Side-chain replacements in a nanobody against a MoaF-like protein

Our starting design was a nanobody, modelled against a MoaF-like domain-containing protein from Amycolatopsis.

The target's sequence: MNDFPLTGQIWRIDYGEIAFEHDYRVPGKLSFVLPTDGSTMTVDLAVTKLRDNLYLLRFEDGGYASMVAIEDLAANTVNTTMFVHHDSSMMNFTGKISRVDA

The starting nanobody: DVQLVESGGGLVQAGGSLGLSCAASGTTISGNTMGWYRQAPGKQREMVATSLKYGLIQYADSAKGRFTISRDNAKNTVYLQMNSLKPEDTAVYYCNYWDVRSYDDDGNYWGQGTQVTVSS

Computed backbone of the complex, before any changes:
Amino acid sequence: MNDFPLTGQIWRIDYGEIAFEHDYRVPGKLSFVLPTDGSTMTVDLAVTKLRDNLYLLRFEDGGYASMVAIEDLAANTVNTTMFVHHDSSMMNFTGKISRVDA
Amino acid sequence: DVQLVESGGGLVQAGGSLGLSCAASGTTISGNTMGWYRQAPGKQREMVATSLKYGLIQYADSAKGRFTISRDNAKNTVYLQMNSLKPEDTAVYYCNYWDVRSYDDDGNYWGQGTQVTVSS
């Protein structure tokens, strides 16, 4: 059973210097607004349940970047690794998550 | 045609500061990834600072705390402020633009480079 408990909801992902709103309302998709220009991205979202309250999220931005995030729903934290394809760089971000559409 | 023109390079003493500019034409930088890379003689080109389309900024370890990438969207220009310069920062500095709507290498653009030389 790979039901993602945040499906149908909108959550804030706060990395400190920058934050995003992750829109999970469409099953199997993730949408978020780019702070740099206000446009919306929609990507396919793959979710793996690691254990109760701990989920691995994977999504890609075309050929530009791949993201792997671990969301801990008990601690309301996220640990995200981004791989930028064109220069093979890897970036790590940690942050806090909170629901905003309740 | 996308063109990137770097400027602001030169000779500076160790401990000094230098500001680089990269003016873009033929596209807008807003919503796209911009970066600064450098290449010293005999070395591979390396990332110095990247301002990602998501609004995230990454610095190479060698640049953290000393260099700052920024943008002026009204001037279609990206900057690299370099402080506390060291002789090992000597290199040709290149501006990079990635058109994130492109699916292949023709969305990746480089300027001609500007030389930065740091004397001891």

Residues are numbered sequentially along each chain, without an antibody scheme. Every structure and every effect on binding here came from computation, not from experiment.

The nanobody sat with its CDR2 loop against the target's strands. Its L52, L56 and Q58 lay along a greasy surface formed by target I18, V84, M91 and F93. Its Y54 reached in among further hydrophobic side chains, and its K53 formed a salt bridge with target D61. From CDR1 and CDR3, T33, W98 and V100 gathered around target Y64.

Mutant 1. We began with T to Q at position 33 and Y to R at position 54. T33 had hydrogen-bonded to target Y64, while Y54 had nestled among target F20, F32, L34, Y64 and M82 and hydrogen-bonded to D61. The variant's predicted affinity decreased, and we kept the starting design. No reliable pose emerged. Burying a charge in such oily surroundings may have been costly, but the glutamine could also have contributed.

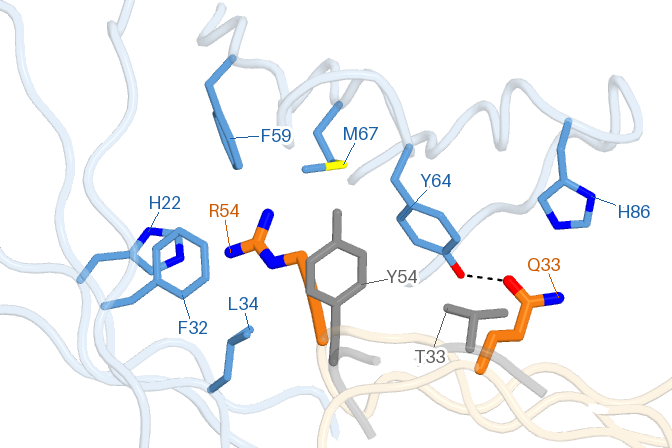
The replacements at positions 54 and 33, with old side chains in gray, new ones in orange, and target residues including F32, L34 and Y64 in blue. These views use one predicted model apiece and draw its polar contacts as dashes; only those that persist from model to model count as bonds in the text.

Mutant 2. Next came G to T at position 31, in CDR1, and G to E at position 55, in CDR2. The first glycine had grazed target T36 and D37, the second I18 and T36. The computed verdict was reduced binding, so neither was kept. The model could not place this mutant with confidence. Glycine allows tight turns and close approach, and either side chain might have interfered.

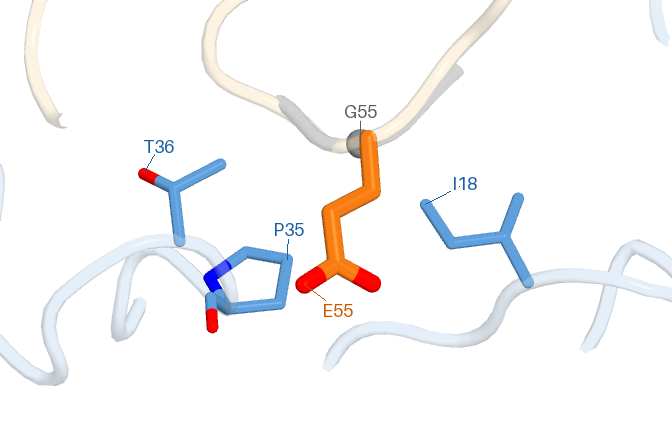
G to E at position 55, with target I18, P35 and T36.

Mutant 3. This one combined Y to P at position 54 with L to M at position 56. The tyrosine had filled its hydrophobic niche, and the leucine had rested on target I18 and F93. By prediction, the variant should bind far less tightly than the best design so far, and it was dropped. Its pose was uncertain. Proline restricts the backbone and may have distorted CDR2, although the two effects could not be separated.

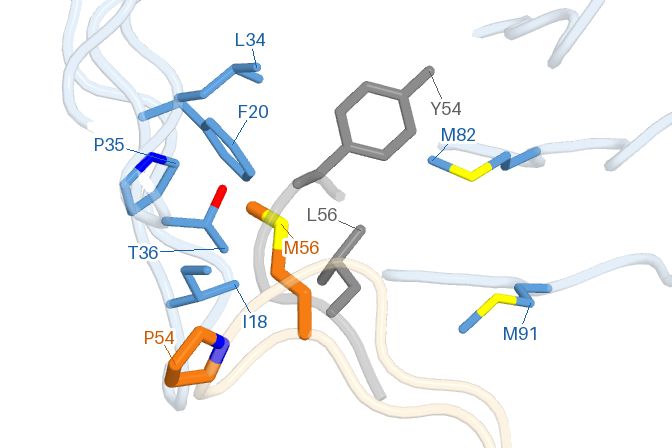
The replacements at positions 54 and 56, laid onto the earlier design's pose, with target I18, F20, L34 and M82.

Mutant 4. Here the only replacement was Q to V at position 58, where the glutamine had leaned on target M91. As far as predicted binding went, it was about neutral, and glutamine stayed. Valine kept that contact and also reached target F93. The glutamine's amide was apparently dispensable here.

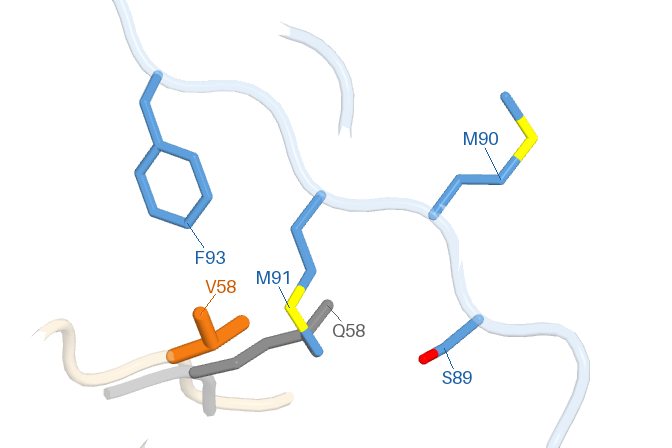
Q to V at position 58, with target M91 and F93.

Mutant 5. We then had L to F at position 56, the leucine on target I18 and F93. With this replacement, the complex was expected to be more stable, and the mutant became the best design so far. Phenylalanine held both contacts and added target Y15, F20 and M82. The larger ring probably filled a hydrophobic hollow that leucine had only partly occupied.

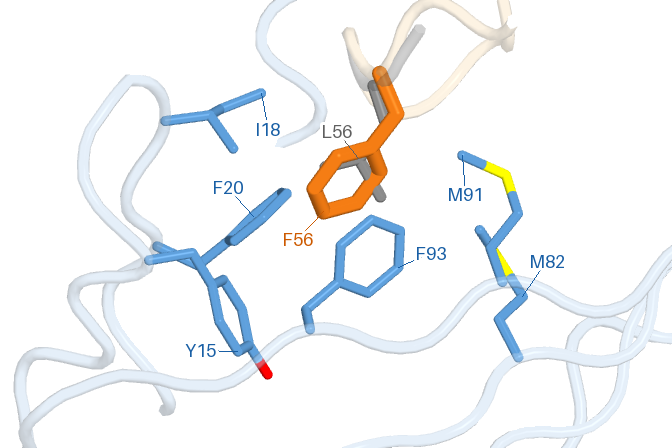
L to F at position 56, with target Y15, I18, F20, M82 and F93.

Mutant 6. Building on F56, this mutant carried V to F at position 100, in CDR3, where valine had touched target Y64. Its predicted affinity decreased, so valine remained. The new ring still had only Y64 as a partner, while the binder's Y54 picked up target F32. These contacts did not explain the loss.

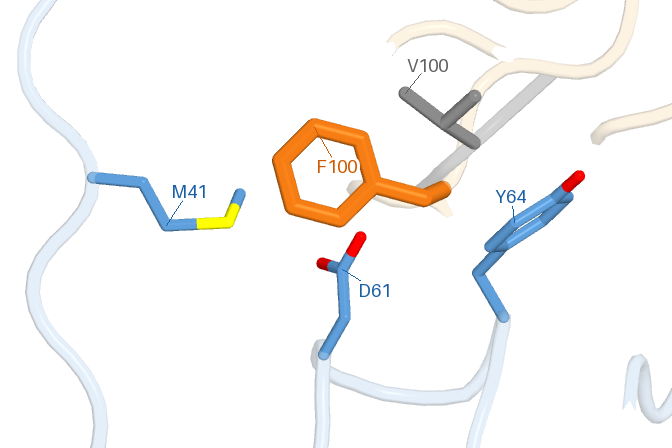
V to F at position 100, with target M41, D61 and Y64.

Mutant 7. Three replacements came together: K to Y at position 53, Q to K at position 58 and W to F at position 98. Besides its salt bridge, K53 had touched target L34 and Y64 and bonded to T36 through the backbone. Q58 had lain on target M91, and W98 on Y64 and H86. The computed verdict was essentially unchanged binding, and none was adopted. Y53 traded the salt bridge for a hydrogen bond to D61 and added target M41, while K58 and F98 kept their predecessors' partners. Extra packing may have offset the lost charge pair.

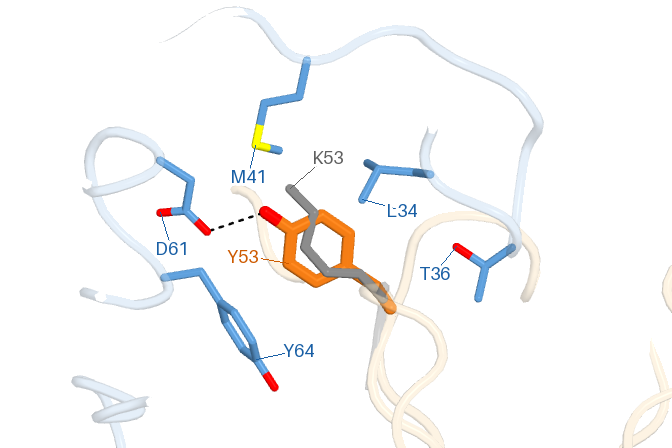
K to Y at position 53, with target L34, T36, M41, D61 and Y64.

Mutant 8. This paired T to V at position 33 with L to W at position 52. The threonine had hydrogen-bonded to target Y64, and the leucine had contacted target M82 and M91. The model suggested that the variant should bind far less tightly than the best design so far, and we set it aside. There was no trustworthy pose. Valine cannot make the threonine's side-chain hydrogen bond, and tryptophan may have been too bulky; either could have been responsible.

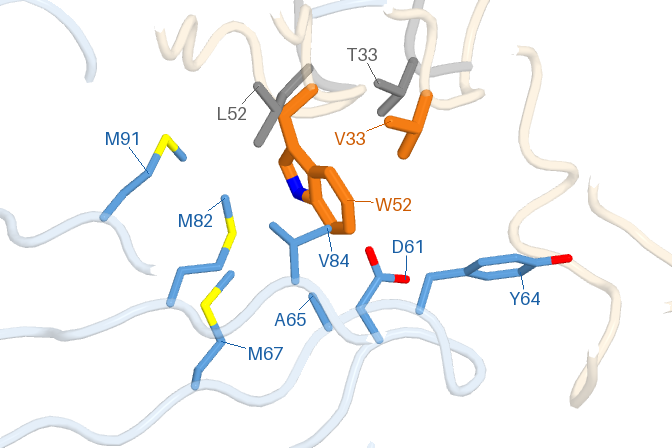
The replacements at positions 52 and 33, with target Y64, M82, V84 and M91.

Mutant 9. Now came G to Q at position 31, which had brushed target T36 and D37, and W to T at position 98, which had rested on target Y64 and H86. For predicted binding, the pair was roughly neutral and was not carried forward. Q31 hydrogen-bonded to target D37, and the binder's S30 and T33 gained hydrogen bonds too. However, T98 kept only H86, and the binder's L52 slipped off target M82 and M91. Polar gains seemed to balance packing losses.

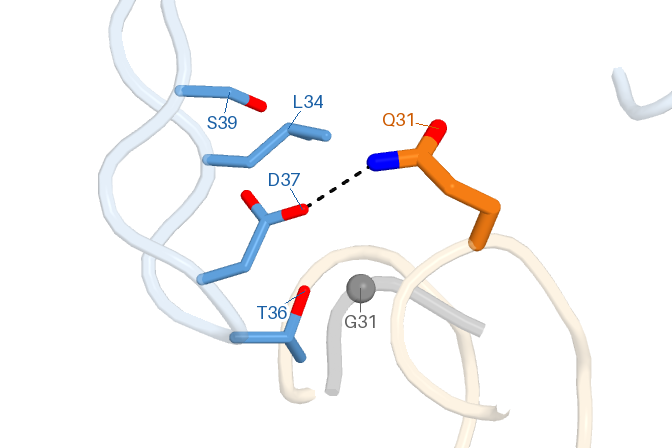
G to Q at position 31, with target L34, T36 and D37.

Mutant 10. We next saw G to P at position 31, beside target T36 and D37, with Q to L at position 58, on target M91. Given both replacements, the complex was expected to be much less stable, and they were discarded. P31 only skimmed D37, L58 stayed on M91, and the binder's W98 lost target Y64. Since position 58 had tolerated valine and lysine, a proline-stiffened CDR1 was the likelier cause, though it was not tested alone.

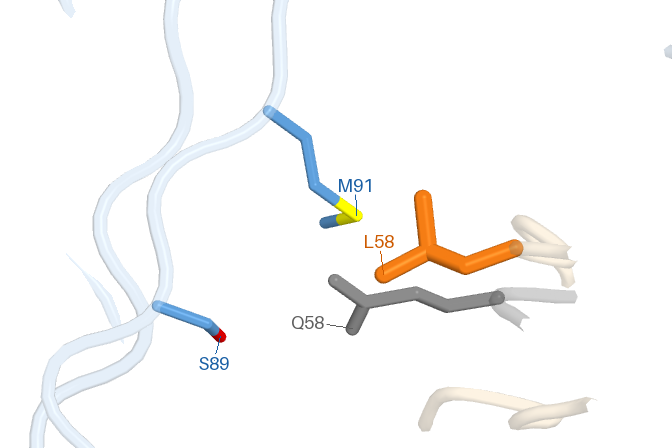
Q to L at position 58, with target S89 and M91.

Mutant 11. The replacements were G to S at position 55 and I to L at position 57. The glycine had lightly touched target I18, P35 and T36, and the isoleucine had just reached M91. Predicted affinity decreased, leaving the best design so far unchanged. S55 settled against target P35, and L57 found no lasting partner. Both mutants that replaced G55 had now fared worse, hinting that this turn preferred glycine, although each carried a second change.

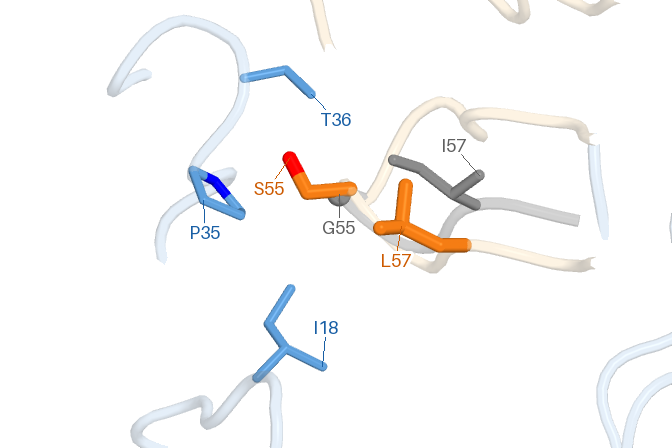
The replacements at positions 55 and 57, with target I18, P35 and T36.

Mutant 12. This combined K to R at position 53 with Y to T at position 54. The lysine had paired with target D61, and the tyrosine had hydrogen-bonded to D61 amid target L34, Y64, A65 and M82. The computed verdict was improved binding, and both went into the best design so far. R53 kept the lysine's interactions and also packed against D61. T54 touched only Y64 and M82, and the binder's G31 gained a backbone-to-backbone hydrogen bond with target T36. Perhaps a smaller residue at 54 let the arginine and CDR1 seat more closely, but the credit belonged to the pair.

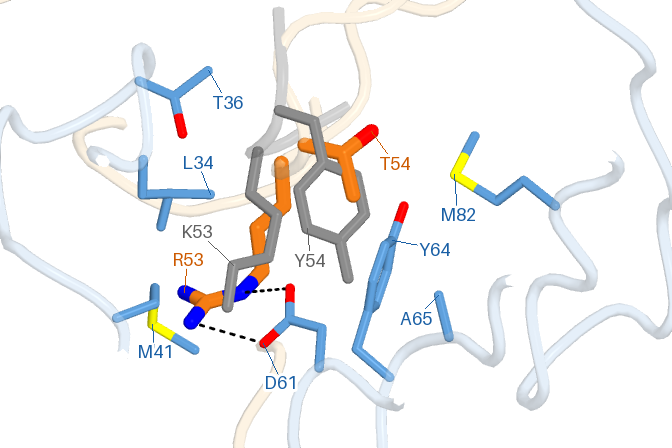
The replacements at positions 54 and 53, with target L34, T36, D61, Y64 and M82.

Mutant 13. From there came R to W at position 53, T to F at position 54 and F to V at position 56. R53 had held target D61, T54 had touched Y64 and M82, and F56 had filled the hollow around F20. According to the model, the variant should bind far less tightly than the best design so far, so it was abandoned. The pose shifted. W53 and F54 both reached target F20, V56 retained only F93, and both the salt bridge and the binder's T33 bond to target Y64 disappeared. The new rings apparently could not make up for those losses.

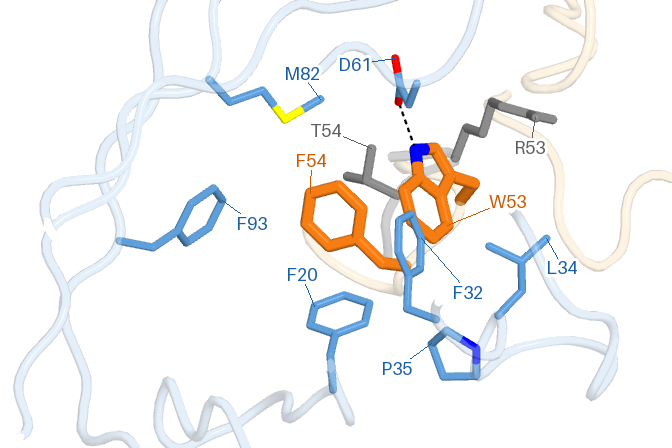
R to W at position 53 and T to F at position 54, with target F20, F32, L34, D61 and M82.

Mutant 14. In CDR3 we had W to Y at position 98 and V to F at position 100. The tryptophan had by then been touching only target H86, and the valine Y64. In terms of predicted binding, the pair was beneficial and joined the best design so far. Y98 contacted both H86 and Y64, while F100 lay on Y64. Phenylalanine alone had been unfavorable in mutant 6, so either tyrosine supplied the gain or the changed surroundings, including R53 and T54, suited the ring better.

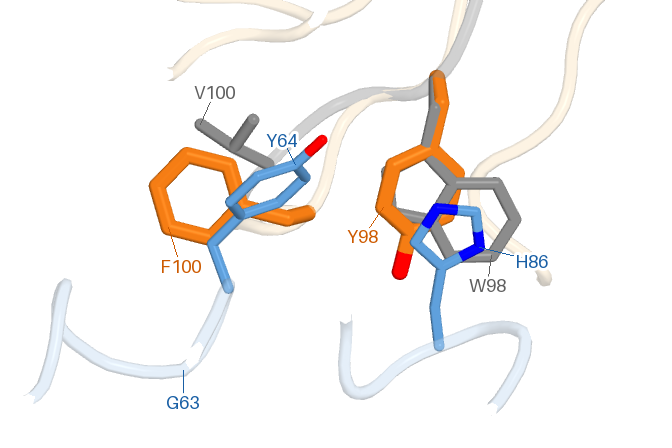
The replacements at positions 98 and 100, with target G63, Y64 and H86.

Mutant 15. This brought T to D at position 33, L to F at position 52 and I to N at position 57. T33 had hydrogen-bonded to target Y64, L52 had touched M91, and I57 had had no consistent partner. With all three, the complex was expected to be more stable, and this became the best design so far. D33 hydrogen-bonded to both Y64 and H86, despite the like charge of target D87 nearby. F52 spread across target M82, V84, S89 and M91, while N57 merely grazed F93. Broader packing and the added hydrogen bond were plausible contributors, though neither was isolated.

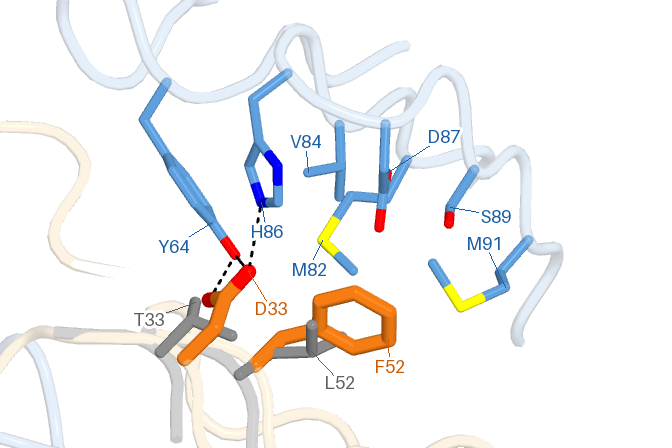
L to F at position 52 and T to D at position 33, with target Y64, M82, V84, H86, D87 and M91.

Mutant 16. Here we had F to M at position 52, F to Y at position 56 and F to W at position 100. These rings had covered, respectively, the patch around target V84, the hollow around F20, and Y64. The variant's predicted affinity decreased, and the phenylalanines stayed. M52 held only M91. Y56 left target Y15, F20 and M82 and picked up E17 and M91, while W100 added G63. The hollow may have disfavored a hydroxyl, and thinner packing at 52 probably added to the cost.

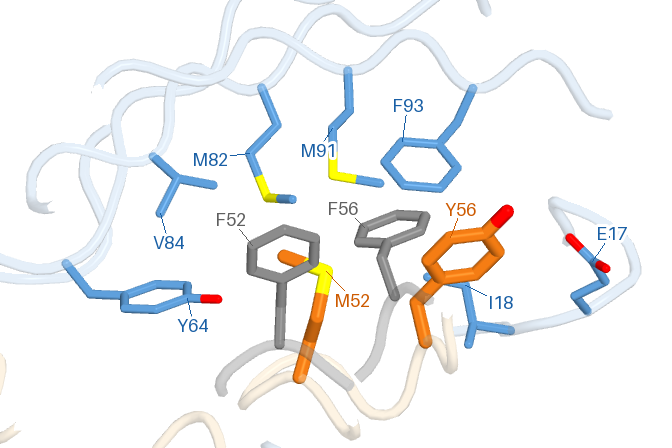
F to Y at position 56 and F to M at position 52, with target E17, I18, M82, M91 and F93.

The best design overall was mutant 15, carrying D33, F52, R53, T54, F56, N57, Y98 and F100. It had a confidently modelled interface and was predicted to bind far better than the start.

Its sequence: DVQLVESGGGLVQAGGSLGLSCAASGTTISGNDMGWYRQAPGKQREMVATSFRTGFNQYADSAKGRFTISRDNAKNTVYLQMNSLKPEDTAVYYCNYYDFRSYDDDGNYWGQGTQVTVSS

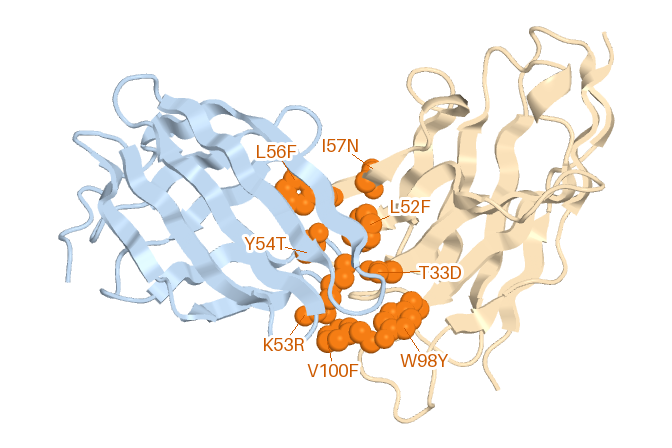
The whole final complex, with the target in pale blue, the binder in pale orange, and side chains that differ from the start as orange spheres.

So what does this target want from a binder? The predictions favor phenylalanine at binder position 56, filling the hollow of target Y15, I18, F20, M82 and F93; this was the only gain traced to a single replacement. In combination, they favor another phenylalanine at 52, over target V84 and M91, and an arginine at 53, paired with target D61, beside a small threonine at 54. Around target Y64 and H86, they favor a hydrogen-bond acceptor at binder position 33 and aromatic rings at 98 and 100, the latter only in the right context. Position 58 appears tolerant, while glycine at 31 lets the binder's backbone meet target T36.

The predictions argue against prolines at binder positions 31 and 54, replacing G55, tryptophan at 52, and a smaller or more polar residue at 56. Those warnings all come from combined replacements, so they remain inferences.